# Recognition of bacterial thioredoxin by a minibinder

The target is bacterial thioredoxin: MSEIQLTDQNFQAEVLDEKTKPVLVDFWAAWCGPCQVQGPIIEQVAKEIGVKAKVGKLDVDANPQTAMAHGVMSIPTLVIYKNGKPVWRVSGLQQKEAILKELEANLN

The starting minibinder is: DNNIFPKAQYMSIDGGNVGLKLRIRVGDKVYKYDIKNPNDIDKVKEAIKLLEEILKKYKDLSEVKREYIKRFIKILKKALKKLKKLQ

Here is the predicted structure of the unmutated complex.
Amino acid sequence: MSEIQLTDQNFQAEVLDEKTKPVLVDFWAAWCGPCQVQGPIIEQVAKEIGVKAKVGKLDVDANPQTAMAHGVMSIPTLVIYKNGKPVWRVSGLQQKEAILKELEANLN
Amino acid sequence: DNNIFPKAQYMSIDGGNVGLKLRIRVGDKVYKYDIKNPNDIDKVKEAIKLLEEILKKYKDLSEVKREYIKRFIKILKKALKKLKKLQ
Repeated sequence: MSEIQLTDQNFQAEVLDEKTKPVLVDFWAAWCGPCQVQGPIIEQVAKEIGVKAKVGKLDVDANPQTAMAHGVMSIPTLVIYKNGKPVWRVSGLQQKEAILKELEANLN
Repeated sequence: DNNIFPKAQYMSIDGGNVGLKLRIRVGDKVYKYDIKNPNDIDKVKEAIKLLEEILKKYKDLSEVKREYIKRFIKILKKALKKLKKLQ
């Protein structure tokens, strides 16, 4: 499944209103070196999880309202949302296997 | 709000490893602080001072943004204590 480009305008609909499957969000910025490493890993997660989960990325420089509202102070930060609520949150680079484990644990 | 958005690239300042990038947007300006070792402690102090001045100067910040900035200051003060221990 392709990654969704999340914004301040679509975050509610794409993430918070998604009630049928978990949503993984990668909060990132272009100046963030570890974020550049995280991005390809998130792409692989999206391919492997397929339609079982939604995967999106949010650029915190372009979308500060969502980043602030969700308390994202350091990047990269990964959050899994289920039924519109965060159920897993981690800062710093994460490996594909760790992310997939958490997504699988939150499948319906 | 006035486009005020502090953010940090996560790394670590525990266990002798130091790597922290701070980017604080204030309107059209972005203040940049790169902390690469414990001797960069004054950069953290400057970032804290900037954020505290923002809270004083910008009275019309939303409560969400005020709380965000206050929490960011608390995190930076903890980082300051850790950096002092590494010196």

All structures and effects described here are predictions from a structural model, plausible but unverified by experiment.

## Round 1: p.Ala8Gly

Ala8, in the binder's first strand, forms backbone-to-backbone hydrogen bonds with target Met73 and Ile75. The mutation p.Ala8Gly is expected to weaken binding, so the starting design remains the reference, the best design so far. The variant cannot be placed reliably on the target. Glycine's flexibility may loosen the strand pairing.

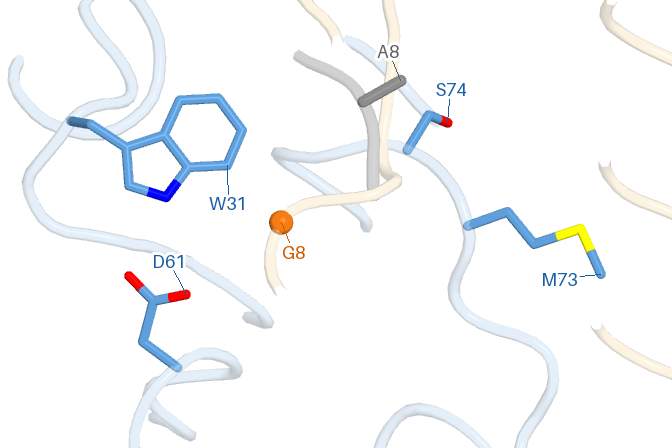
p.Ala8Gly overlaid on the reference pose, with the old side chain gray, the new orange, and target Trp31, Asp61, Met73 and Ser74 blue. Dashes in these pictures mark polar contacts in a single prediction; the text follows the consensus of the predictions, so the two can differ.

## Round 2: p.Arg23Ile and p.Lys65Ile

Binder Arg23, in the third strand, lies against target Trp31, while Lys65, in the second helix, meets target Met68. With isoleucine at both positions, the binder is predicted to hold far more loosely, and both mutations are dropped. No dependable pose emerges. Short, branched side chains may lack the necessary reach, but neither can be blamed individually.

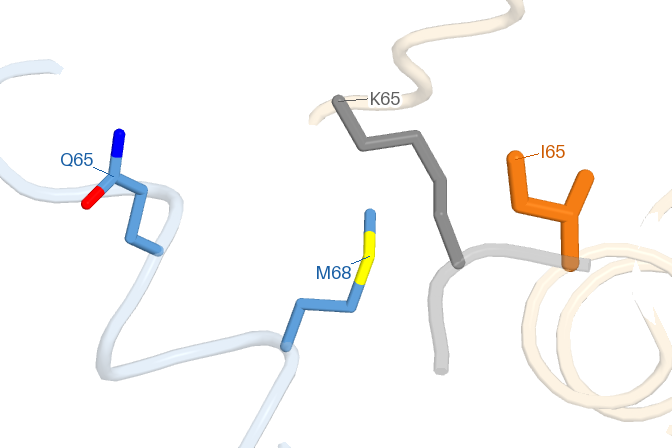
p.Lys65Ile beside target Gln65 and Met68.

## Round 3: p.Arg23Leu

Here only binder Arg23, the neighbor of target Trp31, changes. Carrying p.Arg23Leu, the binder is greatly impaired in predicted binding, and the reference stands. Its placement is uncertain, but leucine probably cannot replace a long, cationic side chain against an indole ring.

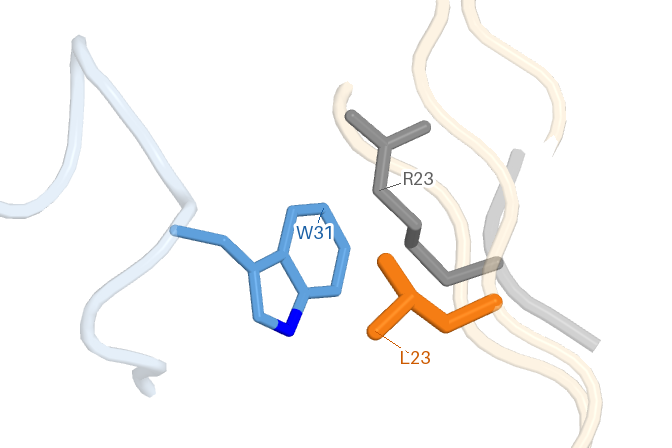
p.Arg23Leu beside target Trp31.

## Round 4: p.Tyr10Glu and p.Val64Ile

Tyr10, in a binder loop, touches target Ser74 and shares a backbone hydrogen bond with target Ile75. Binder Val64, in the second helix, has no persistent target contact. Together, p.Tyr10Glu and p.Val64Ile are expected to improve binding, and both enter the reference.

Glu10 keeps the backbone bond, hydrogen-bonds to target Ser74 and touches target Gly92, while Ile64 stays out of the interface. The new polar contact is the likelier cause, although this round does not separate the mutations.

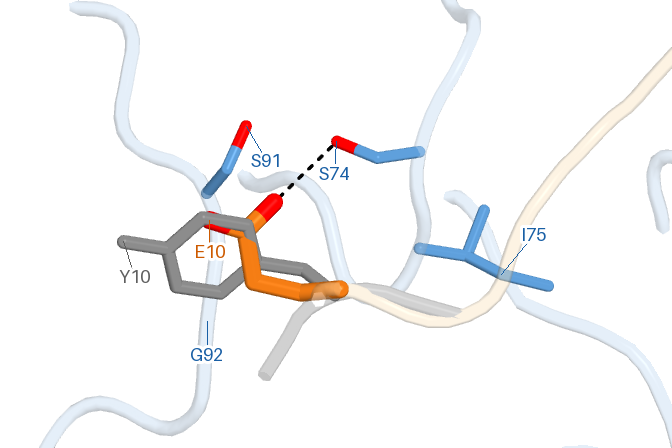
p.Tyr10Glu with target Ser74, Ile75, Ser91 and Gly92.

## Round 5: p.Phe5Trp and p.Gln9Leu

In the binder's first strand, Phe5 covers target Val60, Pro64, Ala67 and Met68. Gln9 rests on target Cys32 and Pro34 and hydrogen-bonds to the Gly33 backbone between them. With p.Phe5Trp and p.Gln9Leu, modelled binding is much looser, and the pair is discarded. The pose is unresolved. Tryptophan may crowd its site, and leucine has no polar group to offer, so either could be responsible.

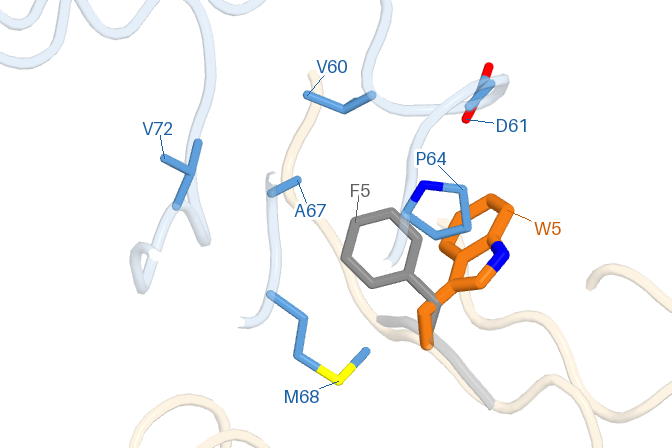
p.Phe5Trp overlaid on the reference pose, near target Val60, Pro64, Ala67 and Met68.

## Round 6: p.Ile75Met

The binder's own Ile75, in the second helix, contacts target Met73. Carrying p.Ile75Met, the binder is improved in predicted binding and becomes the reference. Met75 keeps that contact, and binder Ala8 now touches target Ser74. A flexible, unbranched side chain may fit more closely around the target methionine.

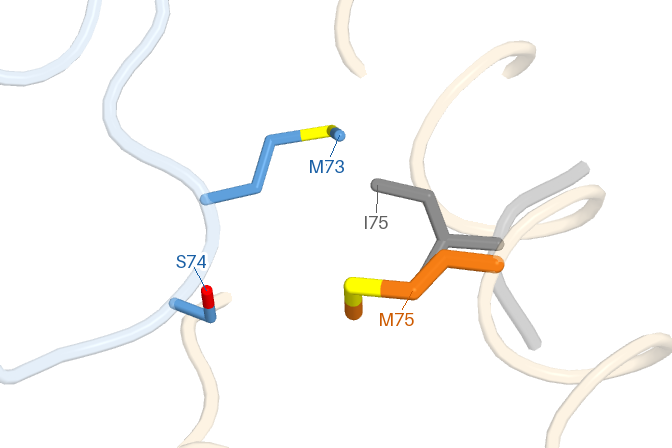
p.Ile75Met beside target Met73 and Ser74.

## Round 7: p.Ala8Phe

Binder Ala8 touches target Ser74 while pairing with the backbone on either side of it. The mutation p.Ala8Phe is expected to weaken binding sharply and is not kept. Phe8 preserves these interactions and adds packing against target Met73, so the contacts do not explain the loss. The ring may strain a closely paired segment.

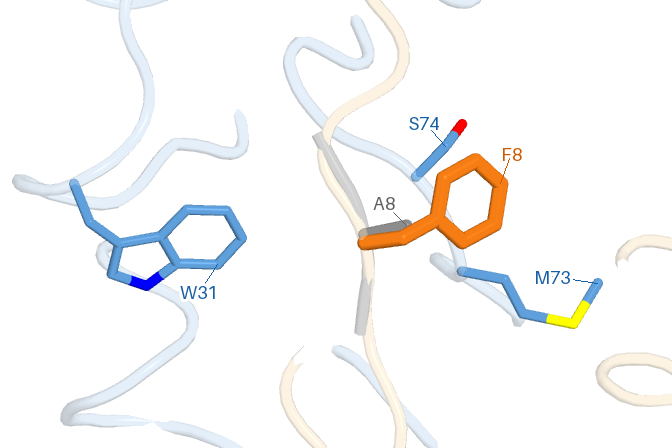
p.Ala8Phe with target Trp31, Met73 and Ser74.

## Round 8: p.Lys7Tyr and p.Gln9Trp

Lys7, in the binder's first strand, touches target Trp31 and forms a salt bridge with target Asp61. Binder Gln9 bonds to the target's Gly33 backbone. With p.Lys7Tyr and p.Gln9Trp, the binder is predicted to attach far more loosely, leaving the reference unchanged.

Tyr7 meets target Trp31 and Val60 and hydrogen-bonds to Asp61. Trp9 spreads over target Trp31, Cys32, Pro34 and Ile75 but lacks the Gly33 bond. Binder Glu10 loses its hydrogen bonds and Ala8 its Ser74 contact, suggesting that the added bulk displaces the strand.

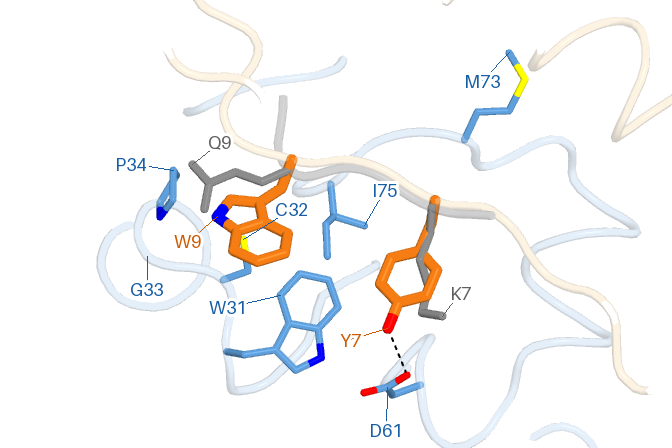
p.Lys7Tyr and p.Gln9Trp with target Trp31, Cys32, Gly33, Pro34 and Asp61.

## Round 9: p.Glu10Tyr

Binder Glu10 hydrogen-bonds to target Ser74 and Ile75 and lies against Ser91 and Gly92. Reverted to tyrosine, the binder is severely impaired in computed binding, so glutamate stays. Tyr10 only grazes Ser74 and Ile75. Because binder Ile64 is still present, this supports glutamate as the source of the gain in round 4.

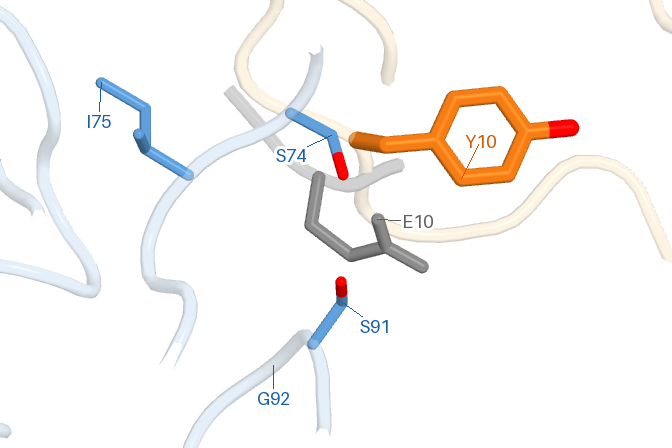
p.Glu10Tyr with target Ser74, Ile75, Ser91 and Gly92.

## Round 10: p.Tyr68His

Tyr68, in the binder's second helix, contacts target Met68, Gly71, Val72 and Met73 and hydrogen-bonds to the Val72 backbone. The mutation p.Tyr68His is expected to weaken binding greatly and is set aside. The model offers no trustworthy pose. Smaller and more polar, histidine probably cannot both fill this patch and reach the backbone.

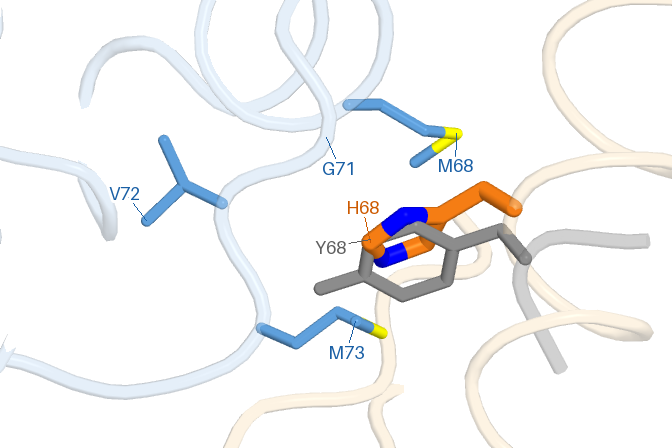
p.Tyr68His with target Met68, Gly71, Val72 and Met73.

## Round 11: p.Arg23Leu

Binder Arg23 still lies against target Trp31 in the current reference. With p.Arg23Leu in this background, predicted binding is again much looser, and arginine is retained. Leucine does touch Trp31, but binder Lys21 loses its hydrogen bond to that residue's backbone, and Glu10 leaves target Gly92. Arginine therefore seems to help align other contacts.

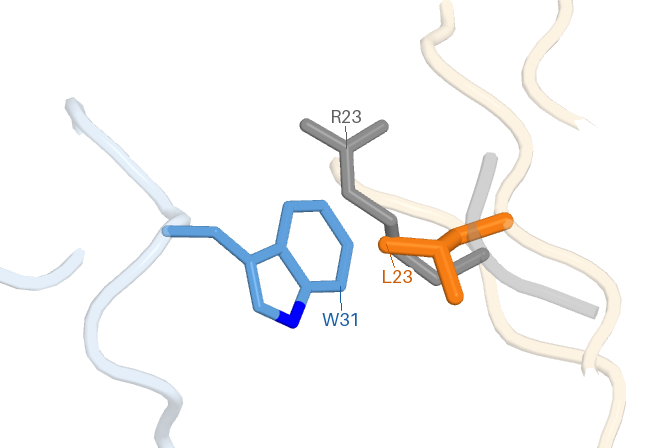
p.Arg23Leu next to target Trp31.

## Round 12: p.Tyr68Ile and p.Arg71Met

Binder Tyr68 and Arg71 both meet target Met73 from the second helix, and Tyr68 also bonds to target Val72. Carrying p.Tyr68Ile and p.Arg71Met, the binder is strongly impaired in modelled binding, and the reference stands. No reliable pose is found. Losing the tyrosine could suffice, given round 10, but the effect of Met71 is unknown.

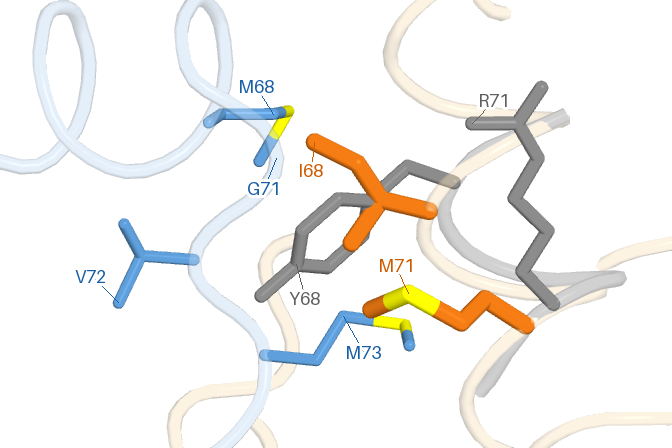
p.Tyr68Ile and p.Arg71Met overlaid on the reference pose, near target Met68, Gly71, Val72 and Met73.

## Round 13: p.Phe72Asn

Phe72, also in the binder's second helix, presses against target Met73. The mutation p.Phe72Asn is expected to weaken binding severely and is rejected. The variant's placement is uncertain. Aromatic rings pair well with methionine, and a small amide probably leaves that side chain poorly covered.

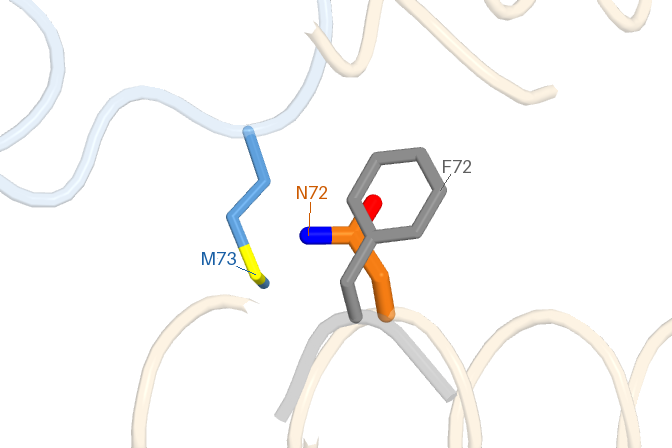
p.Phe72Asn overlaid on the reference pose, near target Met73.

## Round 14: p.Arg23Trp

An aromatic ring now replaces binder Arg23 opposite target Trp31. With p.Arg23Trp, the binder is predicted to hold far less tightly, so arginine stays. Trp23 touches Trp31, and binder Met11 reaches target Pro34. However, binder Lys21 loses its Trp31 bond, and Glu10 loses its Ser74 bond and Gly92 contact. As with leucine, packing alone appears insufficient.

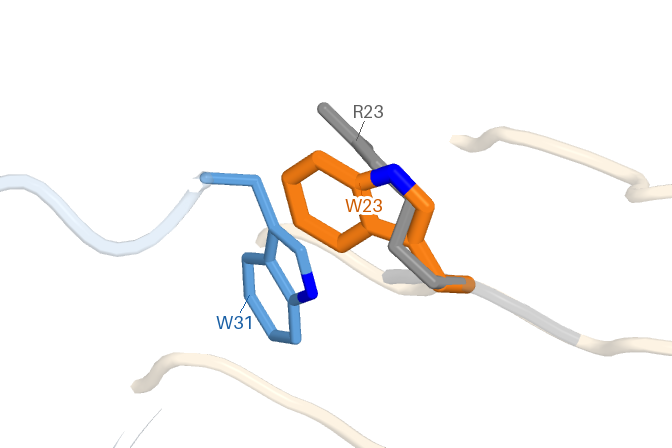
p.Arg23Trp beside target Trp31.

## Round 15: p.Met75Thr

Binder Met75 rests on target Met73. Carrying p.Met75Thr, the binder is greatly impaired in predicted binding, and methionine is retained. Threonine scarcely reaches Met73, and binder Glu10 loses its hydrogen bond to target Ser74. The position appears to need a longer, nonpolar side chain.

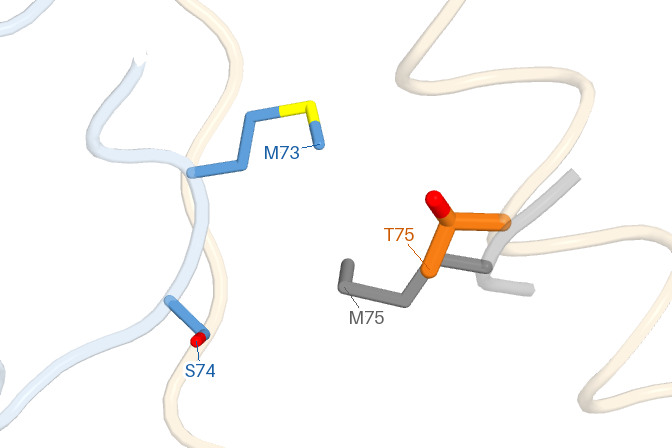
p.Met75Thr beside target Met73 and Ser74.

## Round 16: p.Gly19Asp

Gly19, in the binder's third strand, makes no lasting contact with the target. The mutation p.Gly19Asp is expected to improve binding and joins the reference. Asp19 makes none either, so contacts do not explain the gain. Replacing glycine may stiffen the strand.

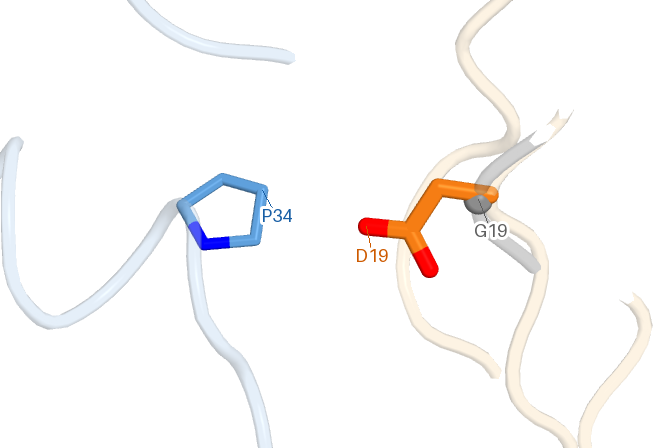
p.Gly19Asp with target Pro34.

## Round 17: p.Gln9His

Binder Gln9 touches target Cys32 and Pro34 and bonds to the Gly33 backbone. With p.Gln9His, computed binding is far looser, and the mutation is dropped. His9 adds contacts with target Trp31 and Ile75 but forfeits the Gly33 bond. Target Ser74 gains a bond to the binder's Glu10 backbone and loses contact with Ala8. Glutamine's well-placed hydrogen bond probably outweighs broader packing.

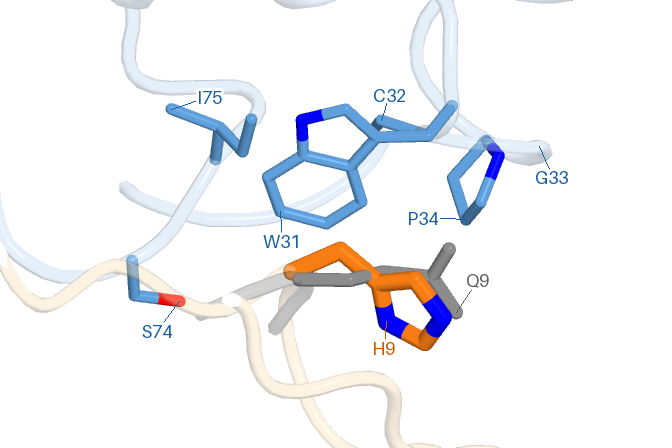
p.Gln9His with target Trp31, Cys32, Gly33, Pro34, Ser74 and Ile75.

## Round 18: p.Ala8Glu

Binder Ala8 lies along the target backbone from Met73 to Ile75. Carrying p.Ala8Glu, the binder is severely impaired in predicted binding, and alanine stays. No pose can be assigned with confidence. Glutamate probably brings both bulk and a poorly solvated charge into a confined site.

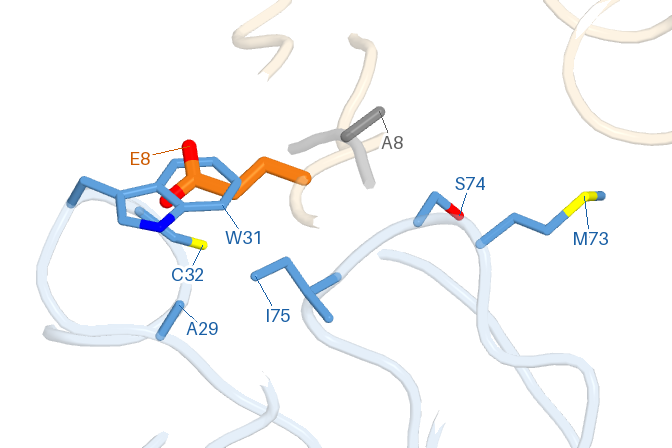
p.Ala8Glu overlaid on the reference pose, near target Trp31, Cys32, Met73, Ser74 and Ile75.

## Round 19: p.Lys7Phe

Binder Lys7 touches target Trp31 and pairs its charge with target Asp61. The mutation p.Lys7Phe is expected to improve binding and is adopted. Phe7 gives up the salt bridge and nestles among target Trp31, Val60, Pro64 and Ala67, while binder Phe5 gains contact with target Gln65. Burying this nonpolar patch probably repays the lost ion pair. The result also hints that Trp9, more than Tyr7, caused the loss in round 8.

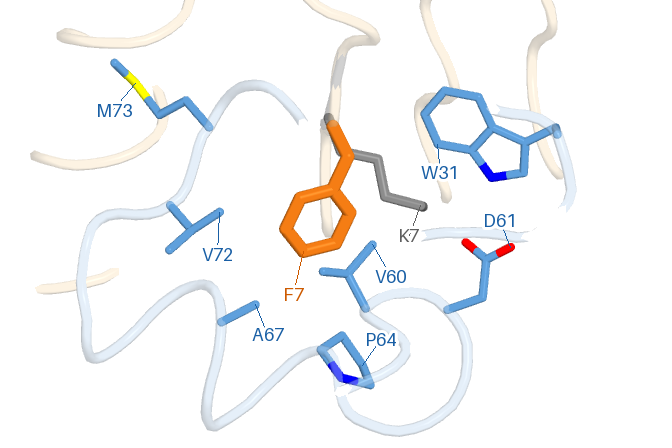
p.Lys7Phe with target Trp31, Val60, Asp61, Pro64 and Ala67.

## The resulting design

The best design carries p.Lys7Phe, p.Tyr10Glu, p.Gly19Asp, p.Val64Ile and p.Ile75Met. It is predicted to bind far better than the starting design, and its interface is modelled with confidence.

Its sequence is: DNNIFPFAQEMSIDGGNVDLKLRIRVGDKVYKYDIKNPNDIDKVKEAIKLLEEILKKYKDLSEIKREYIKRFIKMLKKALKKLKKLQ

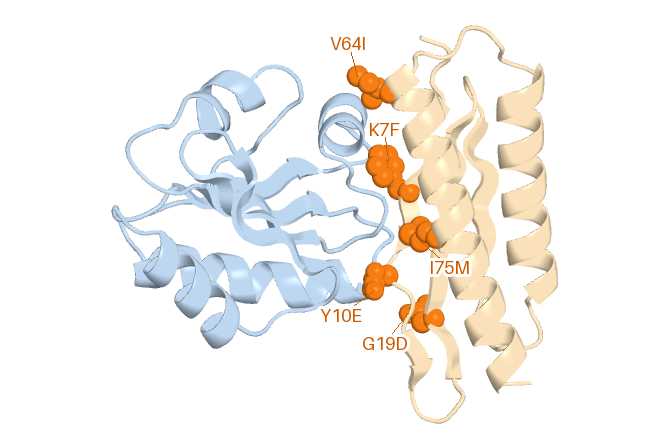
The final complex, with the target pale blue, the binder pale orange and side chains that differ from the start as orange spheres.

## What the target wants from a binder

The predictions favor a binder strand paired with the backbone of target Met73 and Ile75. Alanine suits binder position 8, where glycine fares worse and bulky or charged replacements far worse. The next residues favor specific hydrogen bonds over rings: Gln9 to the target's Gly33 backbone and Glu10 to target Ser74.

Nonpolar contacts flank this pairing. Binder Phe5 and Phe7 cover the patch around target Pro64, where an aromatic ring at position 7 is preferred to a salt bridge. Binder Tyr68, Arg71, Phe72 and Met75 surround target Met73, with Tyr68 also bonding to the target's Val72 backbone. Smaller polar residues are best avoided at binder positions 68, 72 and 75.

At target Trp31, the predictions favor binder Lys21 and Arg23, and disfavor hydrophobic replacements for the arginine. Throughout, extra packing is expected to help only where it leaves the surrounding hydrogen bonds intact.